Substitutions in an antibody Fv against a colicin-like immunity protein

The target is a self-protective colicin-like immunity protein from Actinomycetes, possibly a single domain of it.

Target sequence: MVLAEMLRPPLDEFLTGELDDSVCAQLLTAIEQLQTGRRYFTYNAFNVLLDAELDTATVEDEFDVDRQTTVALNEFRTLLRFLKGS

The binder is an antibody Fv, with its heavy and light chains each numbered sequentially as shown.

Starting design: VH: QVQLQQSGPRLVRPSQTLSLTCAISGDSDLSEQIFWSWIRQSPSRGLEWLGRTLLEGGYSDDYAVSVKSRITVNPDTSRNQFTLQLNSVTPEDTALYYCARVRYELFSSKRAFDYWGQGTLVTVSS VL: QSALTQPASVSGSPGQSITISCTGTSSTIGGQKAISWYQQHPDKAPKVLLYEVSKRPSGVSSRFSGSKSGNTASLTISGLQAEDQADYHCSSFPRDKIYVFGGGTKLTVL

This is the structural model for those sequences.
């Protein structure tokens, strides 16, 4: 896992500001169920896009969509599981 | 071609609950990317957004501060509709009420109301 | 008092250009991309003219344009036509997630 490349805005802001047990469980479940297509979640200040076709997860600032971080979907899943277990 | 059809009483007495329904037809897209809002209009206040919901649930709804203690916007996915409940109304709540839609587009700051209901004039009077 | 300030009325003659202003704060206008404009004819629901400051939905005439400078957004209508006589509303969606509207502007076409 390349933490430094993954922990840049807005991904790091989402993880520190909005990720709780409920949100983490919701995203992990959605990743496990995602076979095709895309799934888009709107949270307080950020949106999360899970894309099975590109195999990516994107966190974007809802109010400035040019601020975004995209990581591999499997890396995002691993990060969420790590943070849940910490 | 989405159509929003409103229904509900047009006269409500003070202290009662105002309840309106917005039925969605034509395009049955109920995606998590579509927010459904209630907006009202009066000569003294102009357009005033009241609150919004997603039909899929699980999202913490957003409400205007001025009505937050009295309002609920409820999704009803099985009937493809959503409702407004505004408790403890006063004559100040007399207005033309609209339901309206916002569809989020990927990587866009599009937050405009692209479809509106026909409007329901609600009078709060003894 | 509306969160966004618009002139109460403006007027123009057919063929002229007019501009309607919408003034707020850095948090409601200056720092926001989600700024929209609506046209409302009498006894009708509002219809979106512009979103994201200056973008037009499909079917909206290029006579309608938008801009933002500082804490003021502007709607410009060029080639004014009789059908443009209506009320015009601006809106913003700031970071507190509470939509705000301007007080509205009545456009009269002479």
């Amino acid at each position: 896992m390349v933490l430094a490349e993954m922990l840049r805005p807005p991904l790091d802001e989402f993880l520190t500001g909005e990720l709780d047990d409920s949100v983490c469980a919701q995203l992990l479940t959605a990743i496990e169920q995602l076979q095709t297509g895309r799934r888009y979640f709107t949270y307080n200040a950020f949106n999360v896009l899970l894309d099975a076709e590109l195999d990516t997860a994107t966190v974007e600032d809802e109010f400035d969509v040019d601020r975004q971080t995209t990581v591999a979907l499997n890396e995002f899943r691993t990060l969420l599981r790590f943070l849940k277990g910490s | 071609q989405v159509q929003l059809q409103q229904s509900g009483p047009r006269l409500v007495r003070p202290s009662q609950t105002l309840s309106l329904t917005c039925a969605i037809s034509g395009d049955s897209d109920l995606s998590e990317q579509i927010f459904w809002s209630w907006i009202r209009q009066s000569p003294s206040r102009g357009l005033e957004w009241l609150g919004r919901t997603l039909l899929e649930g699980g999202y913490s709804d957003d409400y205007a501060v001025s009505v937050k203690s009295r309002i609920t916007v409820n999704p009803d996915t099985s009937r493809n509709q959503f409702t407004l409940q505004l408790n403890s109304v006063t004559p100040e709540d007399t207005a033309l009420y609209y339901c309206a839609r916002v569809r989020y587009e990927l990587f866009s700051s599009k937050r405009a109301f692209d479809y509106w209901g026909q409007g329901t004039l609600v009078t709060v009077s003894s | 008092q509306s969160a966004l300030t618009q002139p109460a009325s403006v007027s123009g003659s057919p063929g002229q250009s007019i501009t309607i202003s919408c003034t707020g704060t850095s948090s409601t206008i200056g720092g926001q991309k989600a700024i929209s404009w609506y046209q409302q004819h009498p006894d009708k629901a509002p219809k979106v003219l512009l979103y994201e400051v200056s973008k037009r939905p499909s079917g909206v005439s290029s006579r309608f344009s938008g801009s933002k400078s500082g804490n003021t957004a502007s709607l410009t209508i060029s080639g004014l036509q009789a059908e443009d006589q209506a009320d015009y509303h601006c809106s913003s969606f700031p970071r507190d997630k509470i939509y705000v509207f301007g007080g509205g502007t009545k456009l009269t076409v002479l």

The site spans target strands carrying R38 to Y43, N47, L49, T58 and E60, and an acidic stretch where D61, E62, D64 and D66 surround the hydrophobic F63 and V65. At the start, heavy Y104 and heavy L106 lie against Y40, heavy R111 pairs with E62, and the light chain gathers around F63. Binder residues are always marked heavy or light; all others are the target's. Every structure and binding outcome here is a computer prediction, not an experimental measurement.

Is the mutant with heavy Y104H, heavy S109M and light R95H a predicted improvement over the start? No, it is a large step backward. Heavy Y104 originally contacts Y40 and hydrogen-bonds to E62, light R95 forms a salt bridge with D61 and rests on F63, and heavy S109 only grazes the target. The mutant cannot be placed reliably, so its contacts offer no explanation.

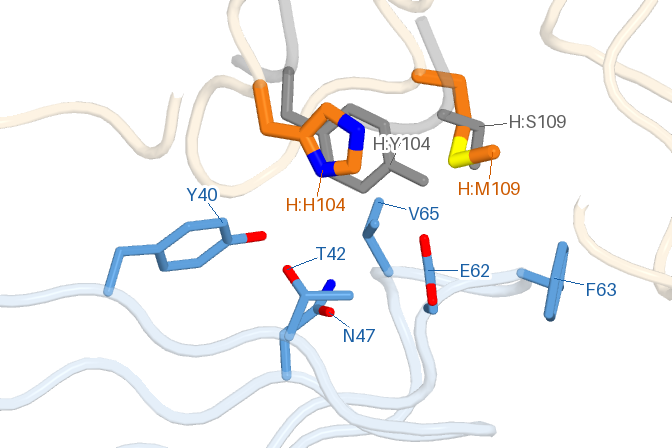
Heavy Y104H and heavy S109M, with old side chains in gray, new ones in orange and target residues, including Y40, E62 and F63, in blue. Dashes in these pictures mark polar contacts in a single prediction; the text goes by what most predictions agree on, which may be fewer bonds.

Would heavy R52Y with heavy L106G hurt the binder's predicted grip? Yes, it would weaken it greatly. Heavy R52 is just within reach of E62, while heavy L106 covers Y40 and L49. Glycine may leave that hydrophobic patch bare and loosen CDR-H3, but the mutant's position is uncertain and either substitution could be responsible.

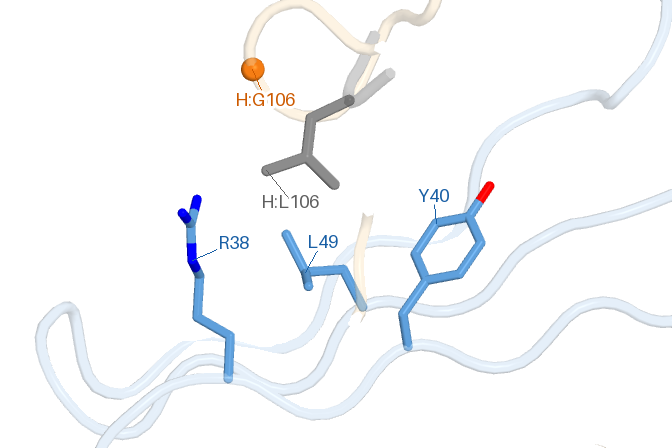
Heavy L106G beside target R38, Y40 and L49.

If the binder carried heavy Y104K, would its predicted binding get stronger? Yes, much stronger, and this mutant becomes the running best. The lysine still lies against Y40, replaces the tyrosine's hydrogen bond to E62 with a salt bridge, and hydrogen-bonds to Y40, T42 and N47. A flexible chain with a charged tip plausibly suits this polar, acidic spot better than a ring. Elsewhere, heavy E32 gains a hydrogen bond to the Y40 backbone, and light K97 loses one to the Y43 backbone.

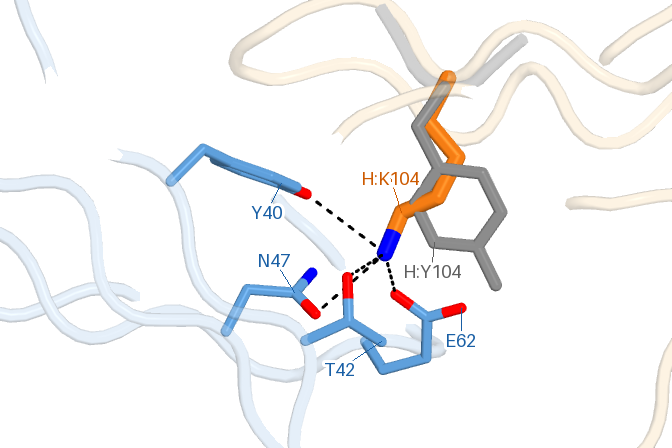
Heavy Y104K among target Y40, T42, N47 and E62.

Is heavy F107I with light P94F expected to enhance or reduce affinity? It is expected to reduce it sharply. Heavy F107 spans L49, T58 and Q68, whereas isoleucine meets V65 instead. Light position 94 skims F63 either way, and light R95 loses its bridge to D61. Removing the broad ring is the likelier cause, though it is not tested alone.

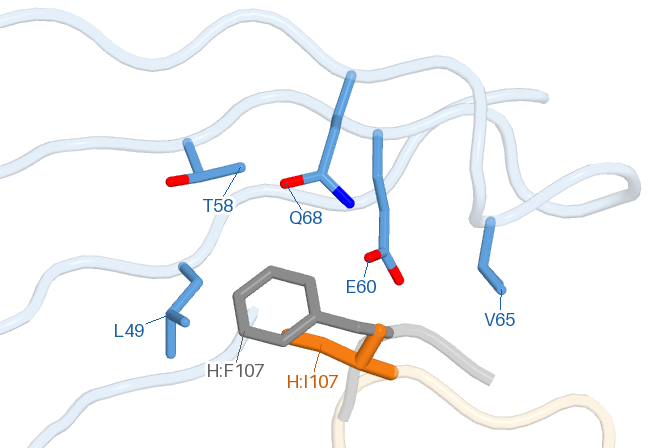
Heavy F107I with target L49, T58, V65 and Q68.

Does combining heavy K104R, heavy F107Y and light R95I improve on the running best? No, predicted binding is far worse. The substitutions alter the lysine's polar network, the ring against L49 and the bridge to D61 all at once. Two look conservative, but without a dependable model of the complex their effects cannot be traced.

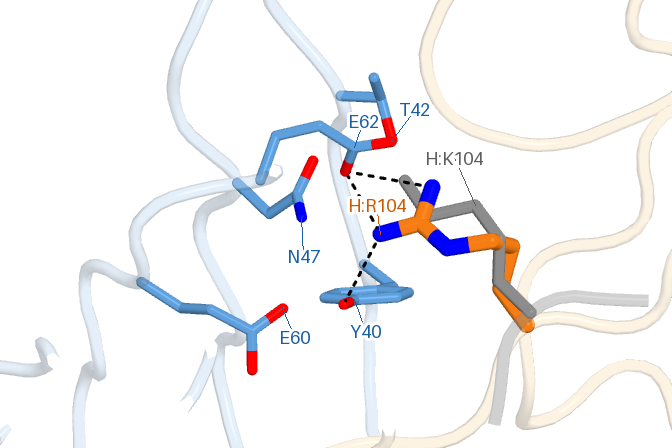
Heavy K104R near target Y40, T42, N47, E60 and E62.

Would heavy L106I, heavy R111G and light R95K loosen the predicted grip? Yes, severely. Heavy L106 contacts R38, Y40 and L49, light R95 pairs with D61, and heavy R111 holds E62 by both side chain and backbone. No trustworthy arrangement emerges for the mutant. Heavy R111G is the most drastic change chemically, which makes it a suspect only.

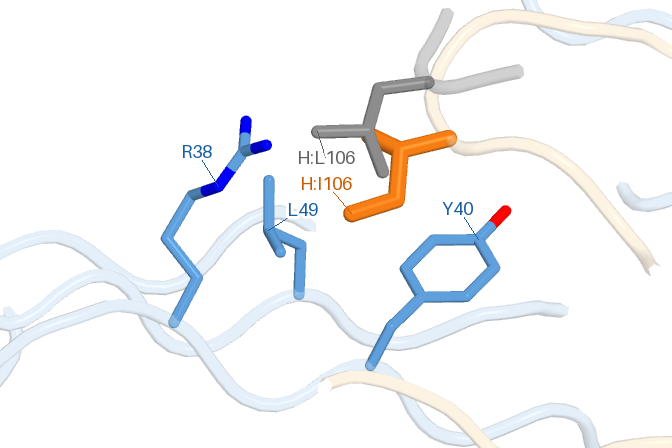
Heavy L106I beside target R38, Y40 and L49.

With heavy Y59W and heavy R111Q, would binding get stronger? No, it is predicted to become much weaker. Heavy Y59 rests on Y43, and heavy R111 supplies a charge to E62 that glutamine lacks. Lost charge or added bulk could matter, but the new contacts are too uncertain to say.

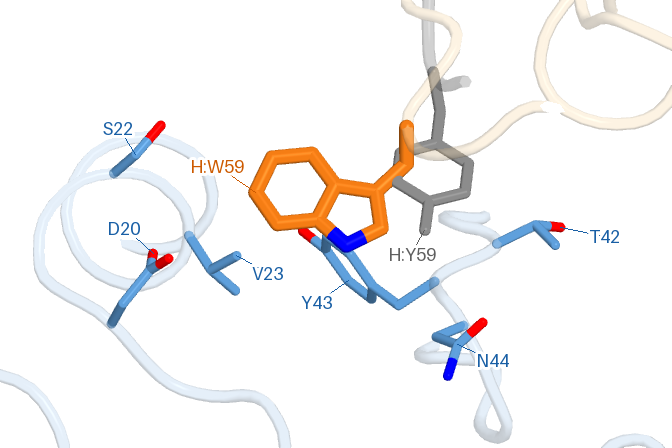
Heavy Y59W near target D20, T42, Y43 and N44.

Is heavy S109K with light F93M expected to raise or lower affinity? It is expected to lower it greatly. The lysine gains contact with V65 and a hydrogen bond to the E62 backbone, while heavy R111 loses its own bond to that backbone. The methionine keeps F63 but gives up the ring's contact with E62, and light K33 loses D64. The new contacts may come at the expense of more useful ones.

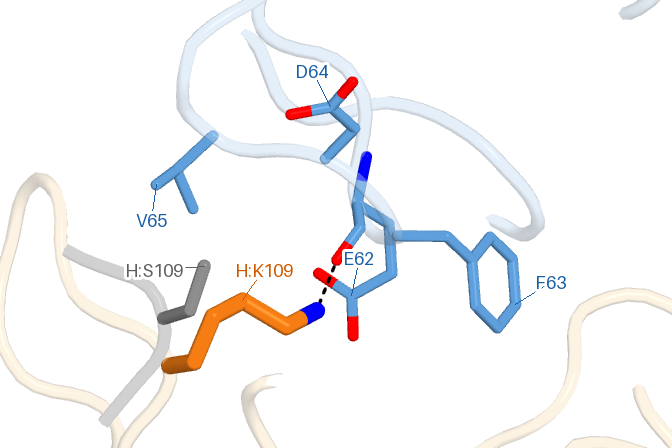
Heavy S109K with target E62, F63, D64 and V65.

Is heavy E32Y a predicted improvement over the running best? No, it is a long step backward. The glutamate forms a salt bridge with R39 and hydrogen-bonds to the Y40 backbone, whereas tyrosine finds no lasting partner. Heavy K104 also loses its hydrogen bond to Y40, and light R95 its bridge to D61. The substitution seems to unsettle the interface while offering little in return.

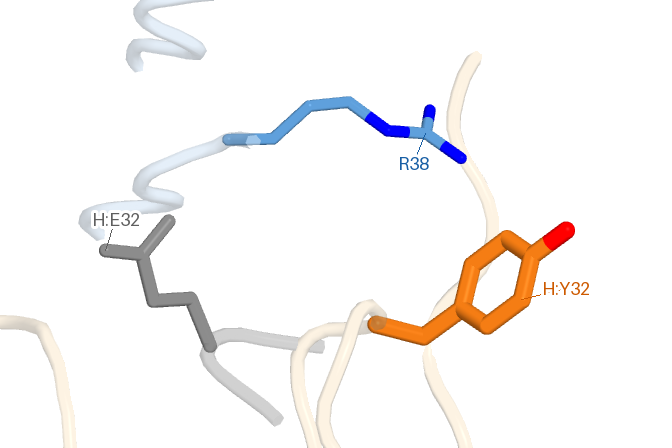
Heavy E32Y near target R38, with the old binder laid onto the new pose.

Would heavy S109V, heavy R111S and light R95E hurt the predicted grip? Yes, badly. Heavy S109 makes little contact, but the arginines pair with E62 and D61. Removing both and adding a negative charge probably suits this acidic stretch poorly, although there is no reliable structure to confirm it.

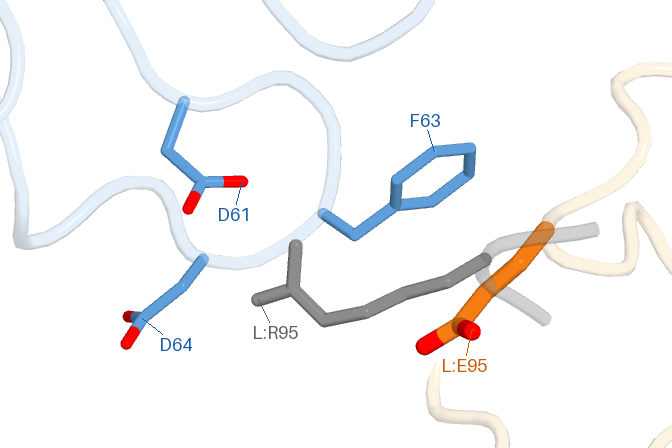
Light R95E beside target D61, F63 and D64.

If the binder carried heavy Y59R and heavy L106P, would predicted binding strengthen? Yes, and both pass into the running best. Where tyrosine rested on Y43, arginine forms salt bridges with E18 and D20, and its backbone pairs with those of T42 and N44. Proline keeps the leucine's contacts with Y40 and L49. Heavy R52 gains a bridge to E62 and heavy F107 a backbone hydrogen bond to E60, while heavy E32 lets go of R39 and Y40. Reaching a second acidic patch may explain the gain, but neither substitution is isolated.

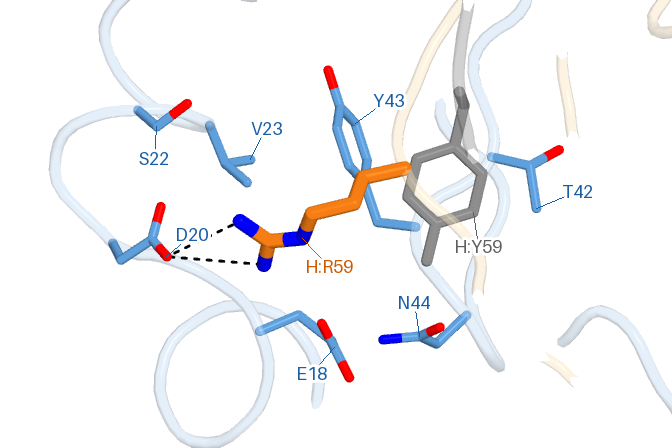
Heavy Y59R with target E18, D20, T42, Y43 and N44.

Is heavy L30I with heavy S109R expected to enhance or reduce affinity? Neither, so the running best stands. The isoleucine loses the leucine's contact with R39 and backbone bond to Y40. The arginine, replacing a serine that merely brushes V65, lies against it and bridges to D64 and D66. Gain and loss may cancel, or both may matter little.

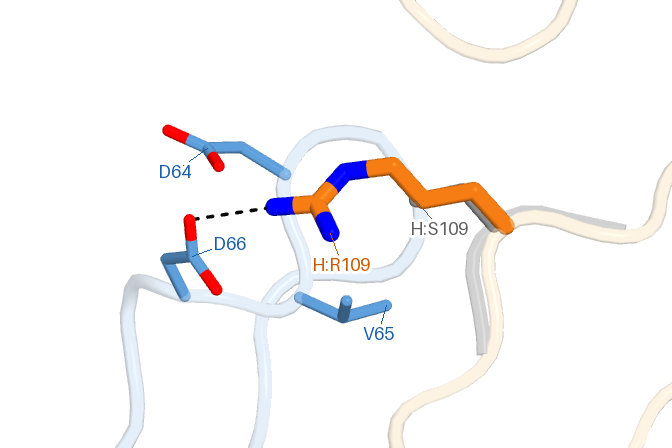
Heavy S109R beside target D64, V65 and D66.

Is the mutant with heavy L54H, heavy R59N and light P94V an improvement? No, it is a predicted step backward. The histidine loses the leucine's contact with T42, and the asparagine loses the bridges to E18 and D20 along with the backbone pairing. Light position 94 remains marginal. Heavy E32 regains R39, but heavy R52 and light R95 lose their bridges. The result fits a useful role for heavy R59 without proving it.

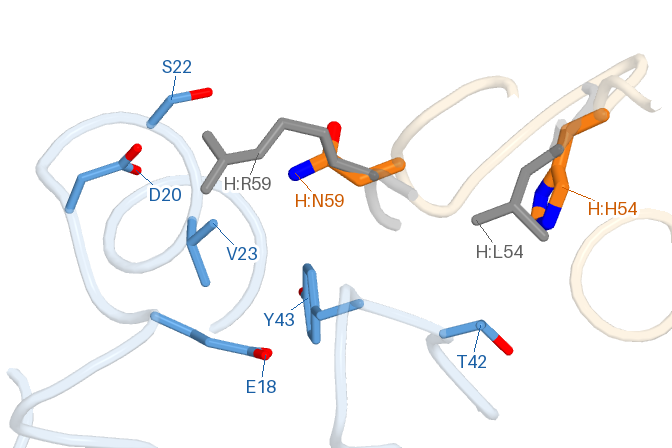
Heavy R59N and heavy L54H near target E18, D20, T42 and Y43.

Would light R95S hurt the binder's grip? No, predicted binding holds steady, and the running best keeps its arginine. Serine gives up the bridge to D61 but still touches F63, and it removes a positive charge that now sits close to R67. Relief of that repulsion may offset the lost attraction.

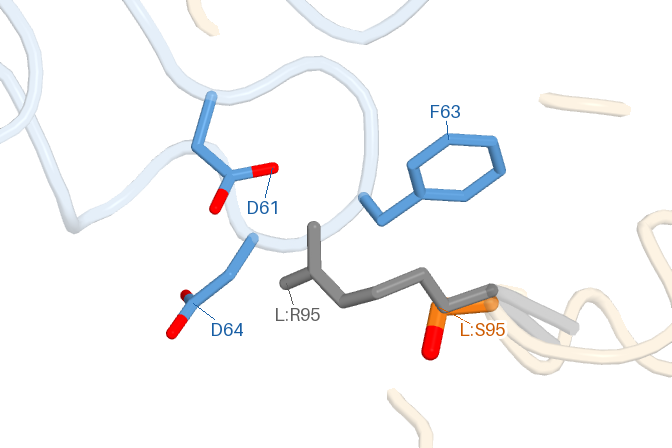
Light R95S beside target D61, F63 and D64.

If the binder carried heavy E32V, heavy L54I and heavy G57N, would predicted binding get stronger? Yes, and all three join the running best. The asparagine keeps the glycine's backbone pairing with T42 and adds a hydrogen bond to R39 and contact with F41. Heavy position 32 only grazes Y40 before and after, and heavy position 54 eases away from T42. Heavy K104 trades its bonds to T42 and N47 for one to Y40 and a bridge to E60. The asparagine is the most visible gain, though credit belongs to the set.

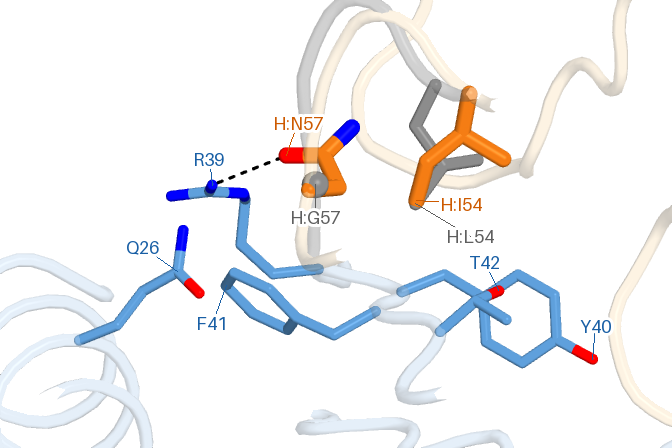
Heavy G57N and heavy L54I with target R39, F41 and T42.

Is heavy S60L with light K33N expected to raise or lower affinity? It is expected to do neither, and the pair is not kept. Leucine settles against N44, which serine hardly reaches, while asparagine drops the lysine's bridge to D66. That bridge appears dispensable, at least alongside the added contact.

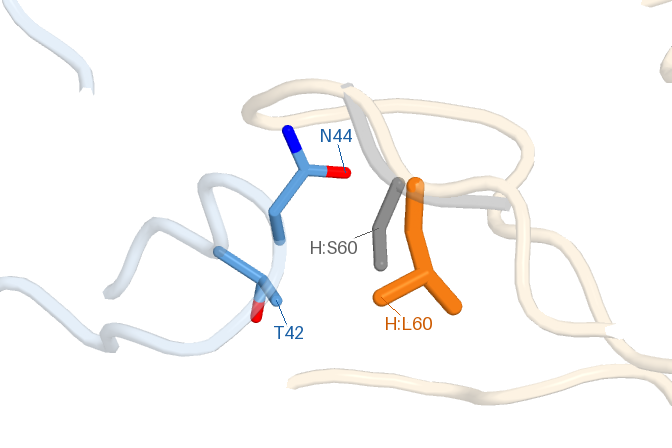
Heavy S60L beside target T42 and N44.

Is heavy P106F a predicted improvement over the running best? No, it is on par, and proline stays. Proline covers R38, Y40 and L49; phenylalanine leaves R38 but extends to N47, V48, T58 and E60. The wider footprint brings no benefit, which suggests that covering Y40 and L49 is enough here.

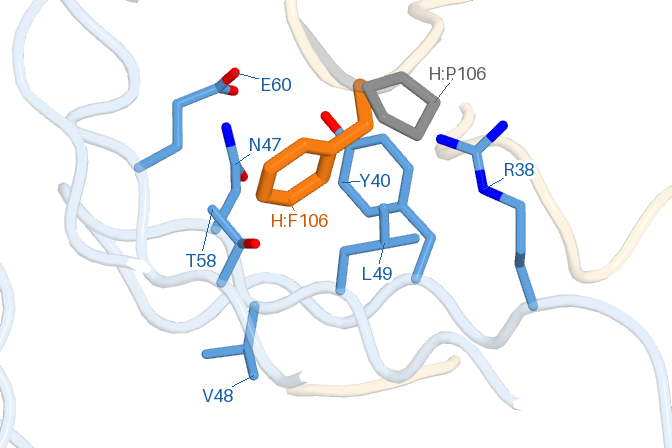
Heavy P106F among target R38, Y40, N47, L49, T58 and E60.

Would heavy G58E hurt the predicted grip? Yes, it would weaken it greatly. Glycine sits at the edge of contact with Q26, F41, T42 and Y43, between neighbours that pair with the target's backbone. Glutamate makes no stable contact, heavy N57 loses its bond to R39, and heavy R52 and heavy F35 lose E62, although heavy K104 regains it. There is probably no room for a long acidic side chain without shifting the binder.

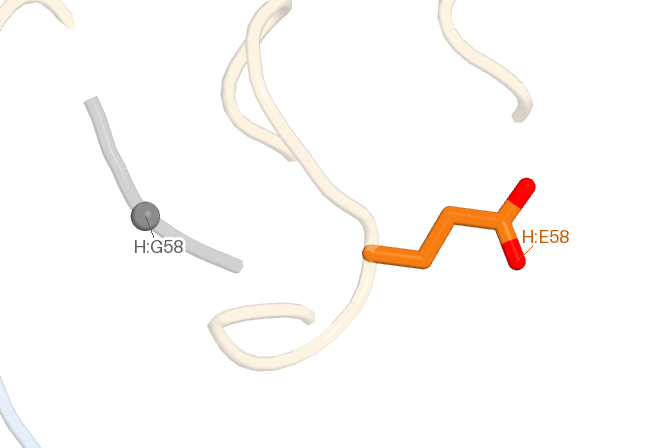
Heavy G58E, with the old binder laid onto the new pose and no target residue close enough to draw.

The best design in the series carries heavy E32V, heavy L54I, heavy G57N, heavy Y59R, heavy Y104K and heavy L106P, with the light chain unchanged. It ranks far above the start in predicted binding, and its interface is modelled with confidence.

Final design: VH: QVQLQQSGPRLVRPSQTLSLTCAISGDSDLSVQIFWSWIRQSPSRGLEWLGRTILENGRSDDYAVSVKSRITVNPDTSRNQFTLQLNSVTPEDTALYYCARVRKEPFSSKRAFDYWGQGTLVTVSS VL: QSALTQPASVSGSPGQSITISCTGTSSTIGGQKAISWYQQHPDKAPKVLLYEVSKRPSGVSSRFSGSKSGNTASLTISGLQAEDQADYHCSSFPRDKIYVFGGGTKLTVL

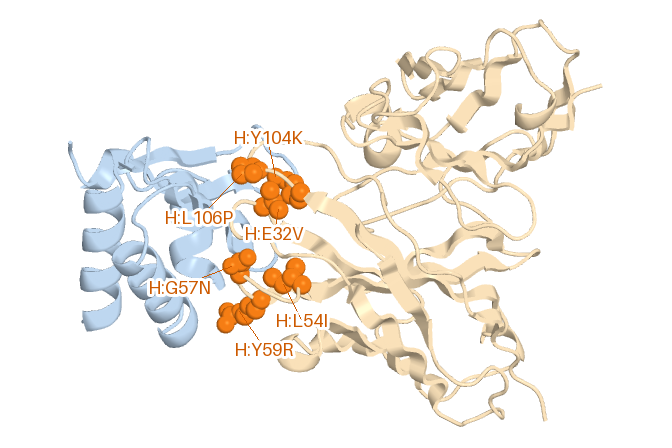
The whole final complex, with the target in pale blue, the binder in pale orange and side chains that differ from the start as orange spheres.

The predictions favor well-placed positive charge against this target's acids. Lysine at heavy 104, near E60 and E62, has the clearest support because it is tested alone. Arginines at heavy 111 and heavy 52 facing E62, and at heavy 59 facing E18 and D20, draw their support from combined substitutions. Salt bridges are not all equal: those from light 95 and light 33 can go without a net predicted cost.

They also favor CDR-H2 lying along the target backbone at T42 and N44, with asparagine at heavy 57 and glycine at heavy 58. Hydrophobic cover completes the interface: proline or phenylalanine at heavy 106 over Y40 and L49, phenylalanine at heavy 107 over L49, T58 and Q68, and phenylalanine at light 93 against F63. They argue against glutamate at heavy 58, tyrosine at heavy 32 and combinations that strip positive charge from around E62, and they give no reason to prefer a side chain simply because it touches more of the target.